Mutations in a minibinder directed at bacterial ribosomal protein uL29

The starting design is a 64-residue minibinder whose two helices and connecting loop lie against a largely helical, arginine-rich surface of its target, the bacterial large ribosomal subunit protein uL29. All structures and binding effects described here, however plausible, are computed rather than measured.

Starting design: PPNPTEPTPQETIDIIQMIWVADTPFDPGTASEREFDAFMAEIDRELEEGMAAMRRRKAAALAQ

Target: MKPAELRALTDDQLRQKLDELRNQVRDLRFAAALGQLKDTAAIRKARKDIARILTILSERERARLAEQGLLPPPKLTRRERRKRREQLAQQQRKG

Predicted starting complex, target first:
Amino acid sequence: MKPAELRALTDDQLRQKLDELRNQVRDLRFAAALGQLKDTAAIRKARKDIARILTILSERERARLAEQGLLPPPKLTRRERRKRREQLAQQQRKG
Amino acid sequence: PPNPTEPTPQETIDIIQMIWVADTPFDPGTASEREFDAFMAEIDRELEEGMAAMRRRKAAALAQ
């Protein structure tokens, strides 16, 4: 799917499409593990669409954080990424 | 749901998005195919770690 078409979608539409693509990749990977997948480019194409969607969502989330006066970090170490994932899981508990 | 400790599809997407927000600026338009594949494999590992952590937290909550 072209990046311009994805950028026209809302966050909810992008998240729904992301879930669909993840399911598609899962099914393709199962087919490959069973030796039934001939087109390995299909997995790569789906993962590229996933990356495009995540990039758009990240840009929008970073813009929202900037409006709230929060400066998004430019890059994180592996330790910092793990810490952020744990913080997200803790917010789900409070939720 | 057959497994209450398994992350839901929404929880899984939240984990992936937080990894991406925290770690991007990877731009698929500028990366080579090999760099893209290597990066996505690393993200897959981090996702599995986040999924395992969520399964442990959910299992602990159910035991209460």

From the binder's first helix, I13, I16 and W20 rest on a patch that includes target L18, A51 and L54. Binder P28, in the loop, also meets target A51. The second helix sets F36 and M40 against target R47 and pairs its acidic residues with basic ones on the target. Each design below is made from, and compared with, the best so far, called the reference. Residues belong to the binder unless assigned to the target.

Design 1. The mutations D23M and G29D are made together, and the predicted outcome is improved binding. In the loop, D23 gives up a salt bridge with target R81, and M23 only grazes target R62. D29 forms a salt bridge with target R52 where glycine had no lasting contact, and V21 gains a backbone hydrogen bond to target R62. The new charge pair may contribute, but neither mutation is tested alone. Both are carried forward.

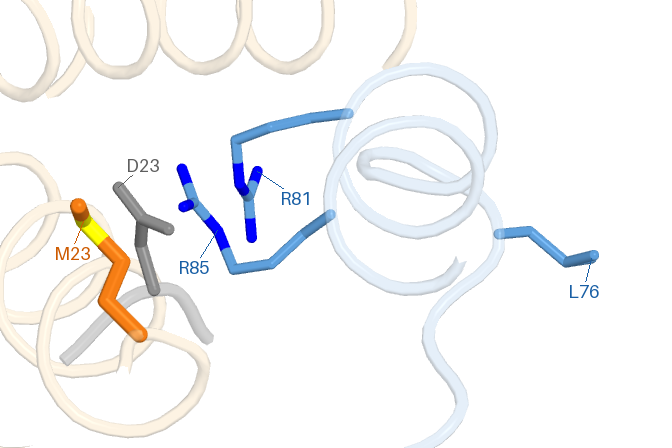
D23M near target L76, R81 and R85, with the old side chain in gray, the new one in orange and target residues in blue. These views use one predicted model apiece and draw its polar contacts as dashes; the text follows the consensus of the predictions, so the two can differ.

Design 2. For T24P, the model indicates improved binding. Neither threonine nor proline at this loop position stays in touch with the target, and F26 loses a backbone hydrogen bond to target T55, so the contacts do not explain the gain. Proline restricts the backbone and may steady the loop. T24P joins the reference.

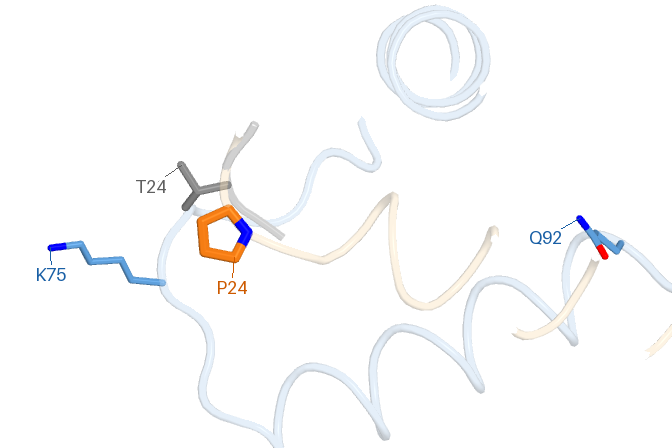
T24P, shown with target K75 and Q92.

Design 3. The binder bearing P28T and M40E is predicted to engage the target far less tightly than the reference does. In the reference, P28 lies against target A51 and R52, and M40 against target R47. The variant cannot be placed reliably, so its contacts are unknown. Both mutations make a nonpolar contact residue polar, and either could be responsible. Neither is kept.

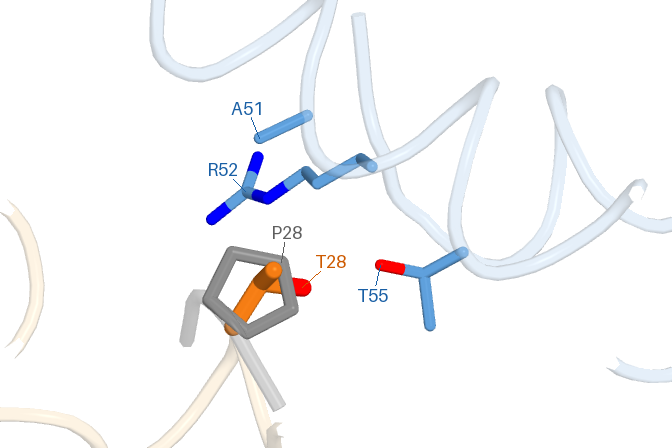
P28T, shown with target A51, R52 and T55.

Design 4. Variant E46Y shows a loss in computed affinity. E46, in the second helix, forms salt bridges with target R81 and R85, whereas the uncharged tyrosine finds no stable partner. The binder shifts, bringing F36 onto target A51 and taking M23 off target R81. A negative charge seems to suit this arginine cluster, and E46 stays.

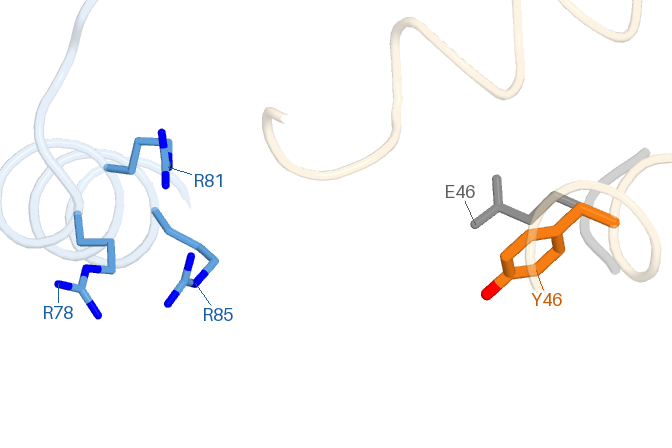
E46Y, shown with target R78, R81 and R85.

Design 5. The I15A and Q17R variant, modelled with the target, appears to be a much weaker binder. In the first helix of the reference, I15 has no persistent target contact and Q17 hydrogen bonds to target R15. No dependable arrangement emerges for the variant. Arginine might be repelled by target R15, or alanine might weaken the binder's own packing, but these possibilities cannot be separated. The reference stands.

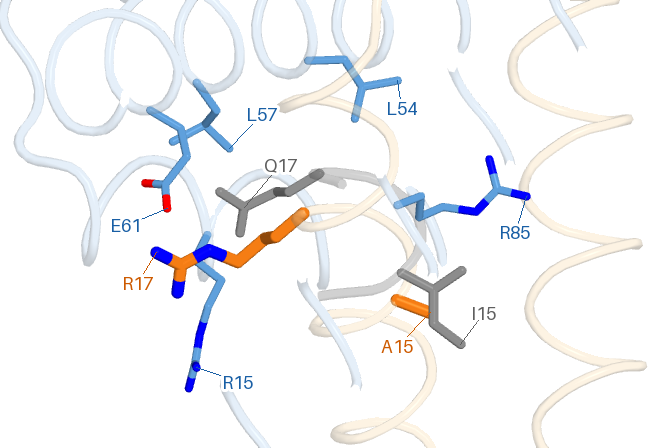
Q17R and I15A, shown with target R15, L54, L57, E61 and R85.

Design 6. The binder receives W20I and M40E, and predicted binding declines sharply. W20 covers target A51 and L54, while the smaller isoleucine meets target L54 and S58. E40 remains against target R47 and adds a salt bridge to it, but D44 loses its own bridge to that arginine. Removing the broad indole ring may be costly, although M40E also appears in design 3 and could account for much of both declines. Both mutations are discarded.

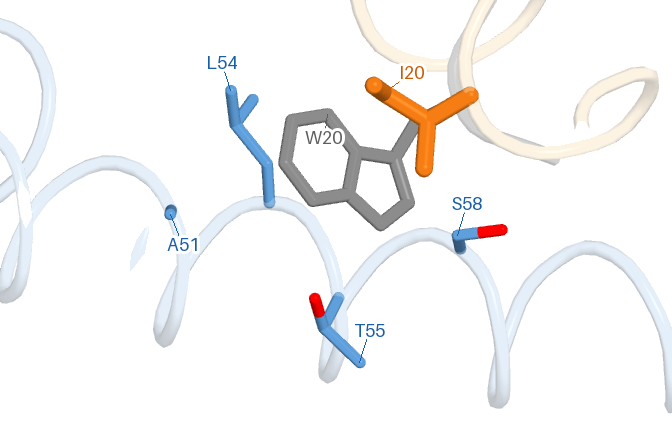
W20I, shown with target A51, L54, T55 and S58.

Design 7. For I13N, the model gives severely impaired binding. I13 nestles against target R15, L18 and D19, whereas asparagine only brushes target D19 and R22. A new hydrogen bond from W20 to target T55 and a salt bridge from E33 to target R44 do not compensate. This single mutation suggests that nonpolar packing at position 13 matters greatly, and I13 is retained.

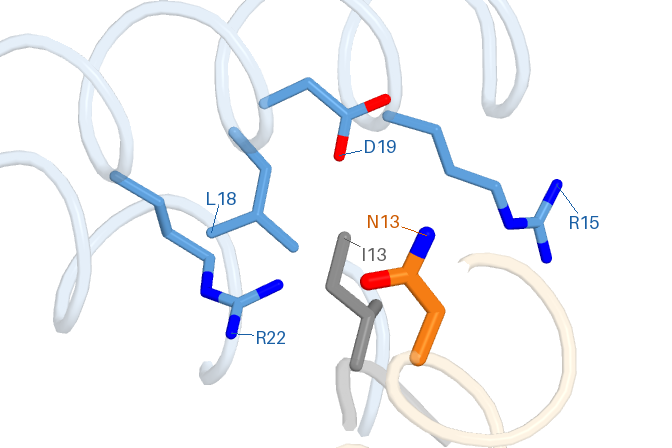
I13N, shown with target R15, L18, D19 and R22.

Design 8. With I13F, the binder is expected to hold the target less tightly than the reference does. Phenylalanine keeps target R15 and L18 but exchanges target D19 for L57. Nearby, Q17 loses its hydrogen bond to target R15 and settles against target E61. The penalty is milder than for asparagine, suggesting that the site prefers a hydrophobic residue of isoleucine's size and shape. The reference is unchanged.

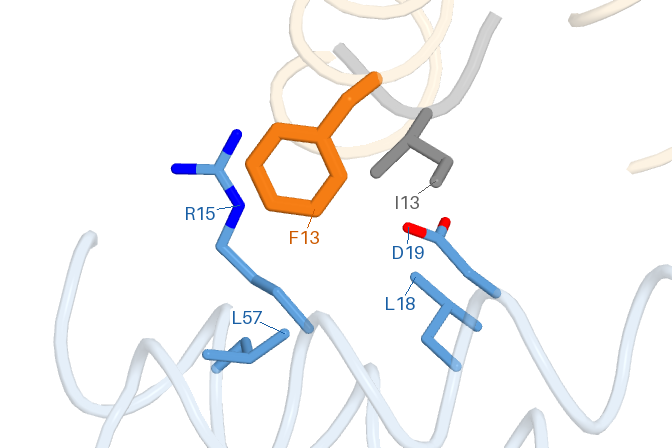
I13F, shown with target R15, L18, D19 and L57.

Design 9. Variant D14Q, assessed against the target, loses predicted affinity. D14 forms a salt bridge from the first helix to target R15, and the neutral glutamine makes no lasting contact. Elsewhere, A22 gains packing against target R81 while E46 loses it. The missing charge pair is the likeliest cause, and D14 is kept.

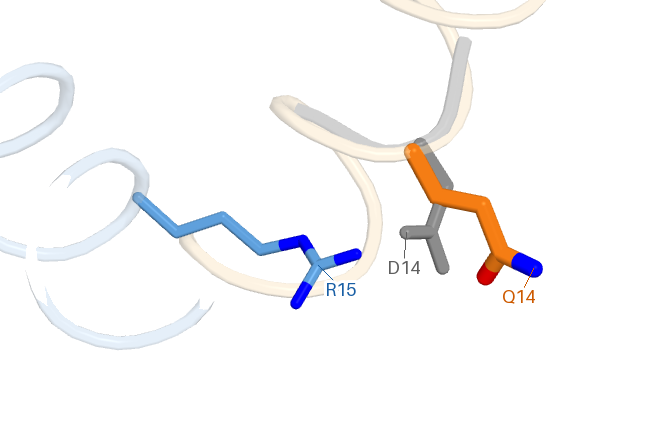
D14Q, shown with target R15.

Design 10. Modelled in the complex, the variant with Q17I, D29N and I43F seems a stronger binder. Position 17 trades its hydrogen bond to target R15 for nonpolar contact with target L57. N29 holds target R52 by a hydrogen bond in place of a salt bridge, and F43 just reaches target L54, where isoleucine had no regular contact. E33 also gains salt bridges with target R44 and K48. Better coverage of the leucines is a plausible explanation, though no single mutation can be credited. All three enter the reference.

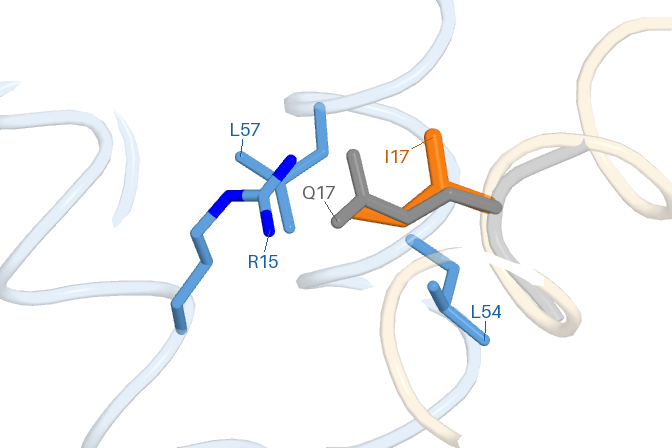
Q17I, shown with target R15, L54 and L57.

Design 11. The mutation I16M is introduced, and computed binding improves. Methionine preserves isoleucine's contacts with target R22 and L54 and extends to target L18. W20 now rests on and hydrogen bonds to target T55, and F43 settles onto target L54, although E42 leaves target R78 and E49 loses its salt bridge with target R82. The longer, flexible side chain probably fills this site better. I16M is carried forward.

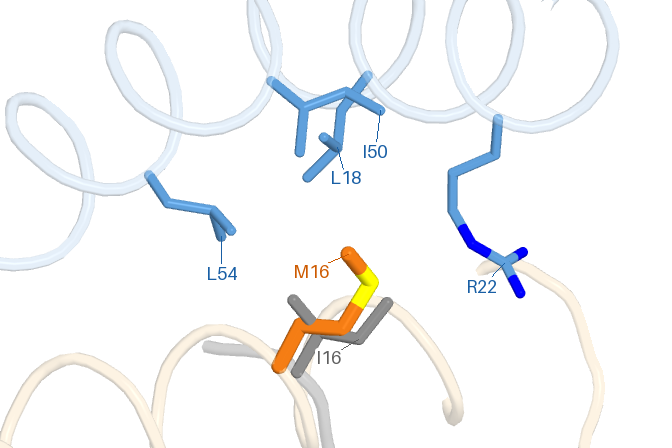
I16M, shown with target L18, R22, I50 and L54.

Design 12. For M16F with M23W, the prediction is greatly impaired binding. F16 keeps target L18 and L54 but loses target R22. W23 only skims target R62 and K75, without the backbone hydrogen bond that M23 makes to the latter, and W20 no longer packs against target T55. Rigid aromatic rings may fit poorly at one or both sites. Both methionines remain.

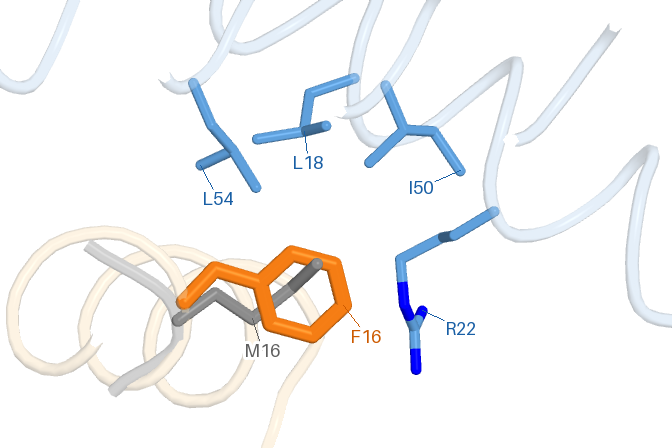
M16F, shown with target L18, R22, I50 and L54.

Design 13. The binder carrying P28Y and F36R is predicted to bind less tightly than the reference. Y28 retains proline's contact with target A51 but not with target R52. F36 lies along target R47 and K48, whereas R36 puts a positive charge near that lysine. Hydrogen bonds from W20 to target T55 and from N29 to target R52 disappear, despite added packing by the first helix. Charge repulsion and an altered loop could each contribute, and neither mutation is adopted.

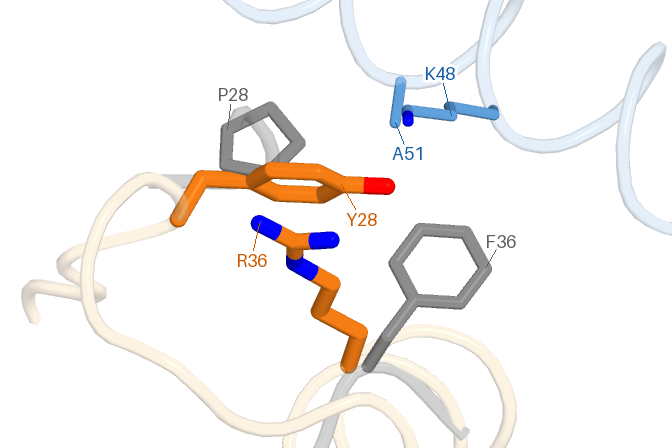
P28Y and F36R with target K48 and A51, the old binder overlaid on the new pose.

Design 14. The variant combining F36Y and D44L shows reduced affinity in the model. Y36 stays against target K48 and hydrogen bonds to the target backbone at R47 and K48. L44 cannot form aspartate's salt bridge with target R47 and scarcely reaches it, while positions 36 and 40 both stop packing on that arginine. A looser hold on target R47 may explain the decline, with each mutation's share unresolved. The reference stands.

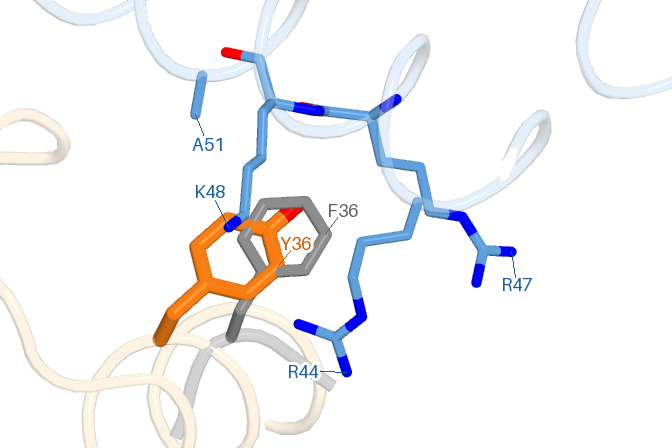
F36Y, shown with target R44, R47, K48 and A51.

Design 15. The T12V and A22L variant, as modelled, appears to bind about as well as the reference. V12 sits against target R22, which threonine only grazes. Position 22 goes from faint contact with target K75 to packing against target P72, R81, R84 and R85, and M18 gains contacts too. The added packing brings no evident benefit, for reasons the contacts do not reveal. Neither mutation is carried forward.

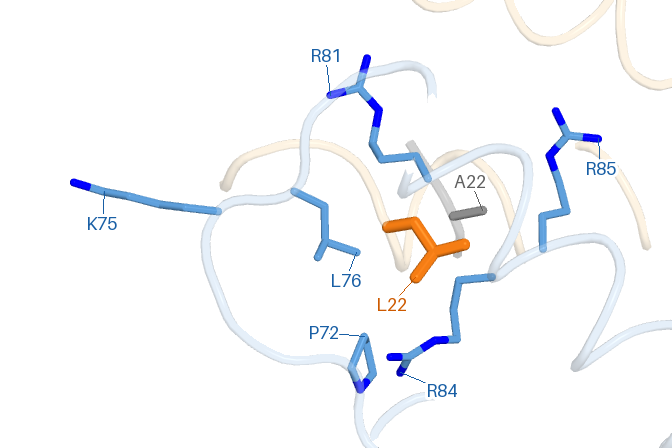
A22L, shown with target P72, K75, L76, R81, R84 and R85.

Design 16. The binder receives M23E, and predicted binding declines. Glutamate forms a salt bridge with target R81, but the backbone hydrogen bond to target K75 is lost, as is the packing of W20 on target T55. Pairing with that arginine, as the original D23 also does, may draw the loop into a less favorable position. M23 is kept.

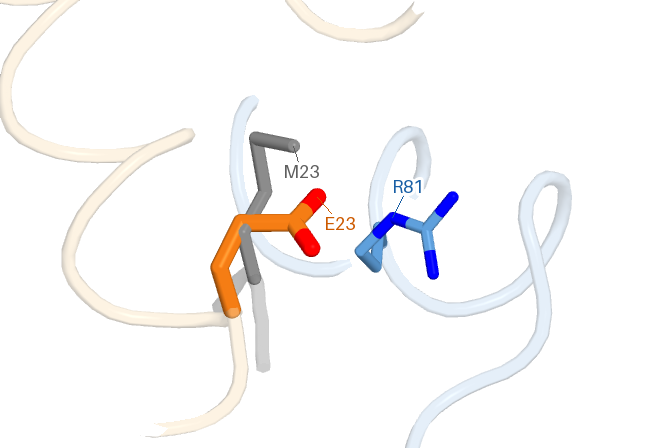
M23E with target R81, the old binder overlaid on the new pose.

The best overall is design 11, which differs from the start by I16M, Q17I, D23M, T24P, G29N and I43F. It is predicted to bind far better than the starting design, and its interface is modelled with confidence.

Final design: PPNPTEPTPQETIDIMIMIWVAMPPFDPNTASEREFDAFMAEFDRELEEGMAAMRRRKAAALAQ

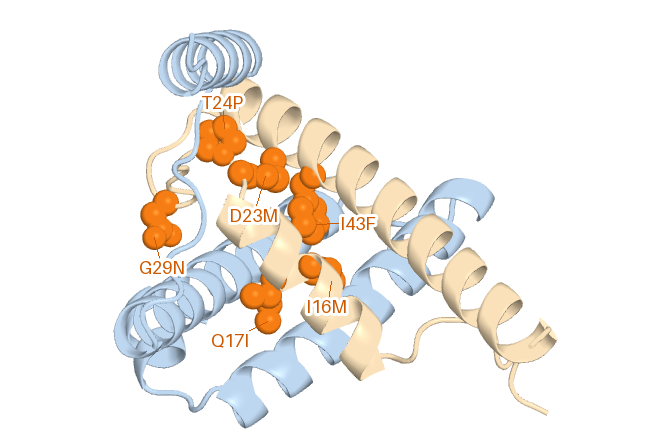
The final complex, with the target in pale blue, the binder in pale orange and side chains that differ from the start as orange spheres.

Against uL29, the predictions favor a hydrophobic face on the first helix, with I13, M16, I17 and W20 covering target L18, A51, L54 and L57, flanked by V21 and by F43 from the second helix. Single mutations support isoleucine at 13 and methionine at 16, while the evidence for I17, W20 and F43 comes from combined mutations. They also favor acidic residues facing target arginines, most clearly D14 and E46, although E46 is not among the final model's main contacts. D37 and D44 pair with target R44 and R47, and nonpolar F36 and M40 lie along the latter. The preferred loop carries M23, prolines at 24 and 28, and a polar partner for target R52 at 29.

The predictions disfavor asparagine or phenylalanine at 13, loss of charge at 14 or 46, and glutamate at 23. Less certainly, because they occur only in combinations, they disfavor arginine at 17 or 36, glutamate at 40, leucine at 44, a smaller residue at 20 and aromatic rings at 16 or 23. Even on this basic target, an added salt bridge does not ensure better predicted binding when neighboring contacts are lost.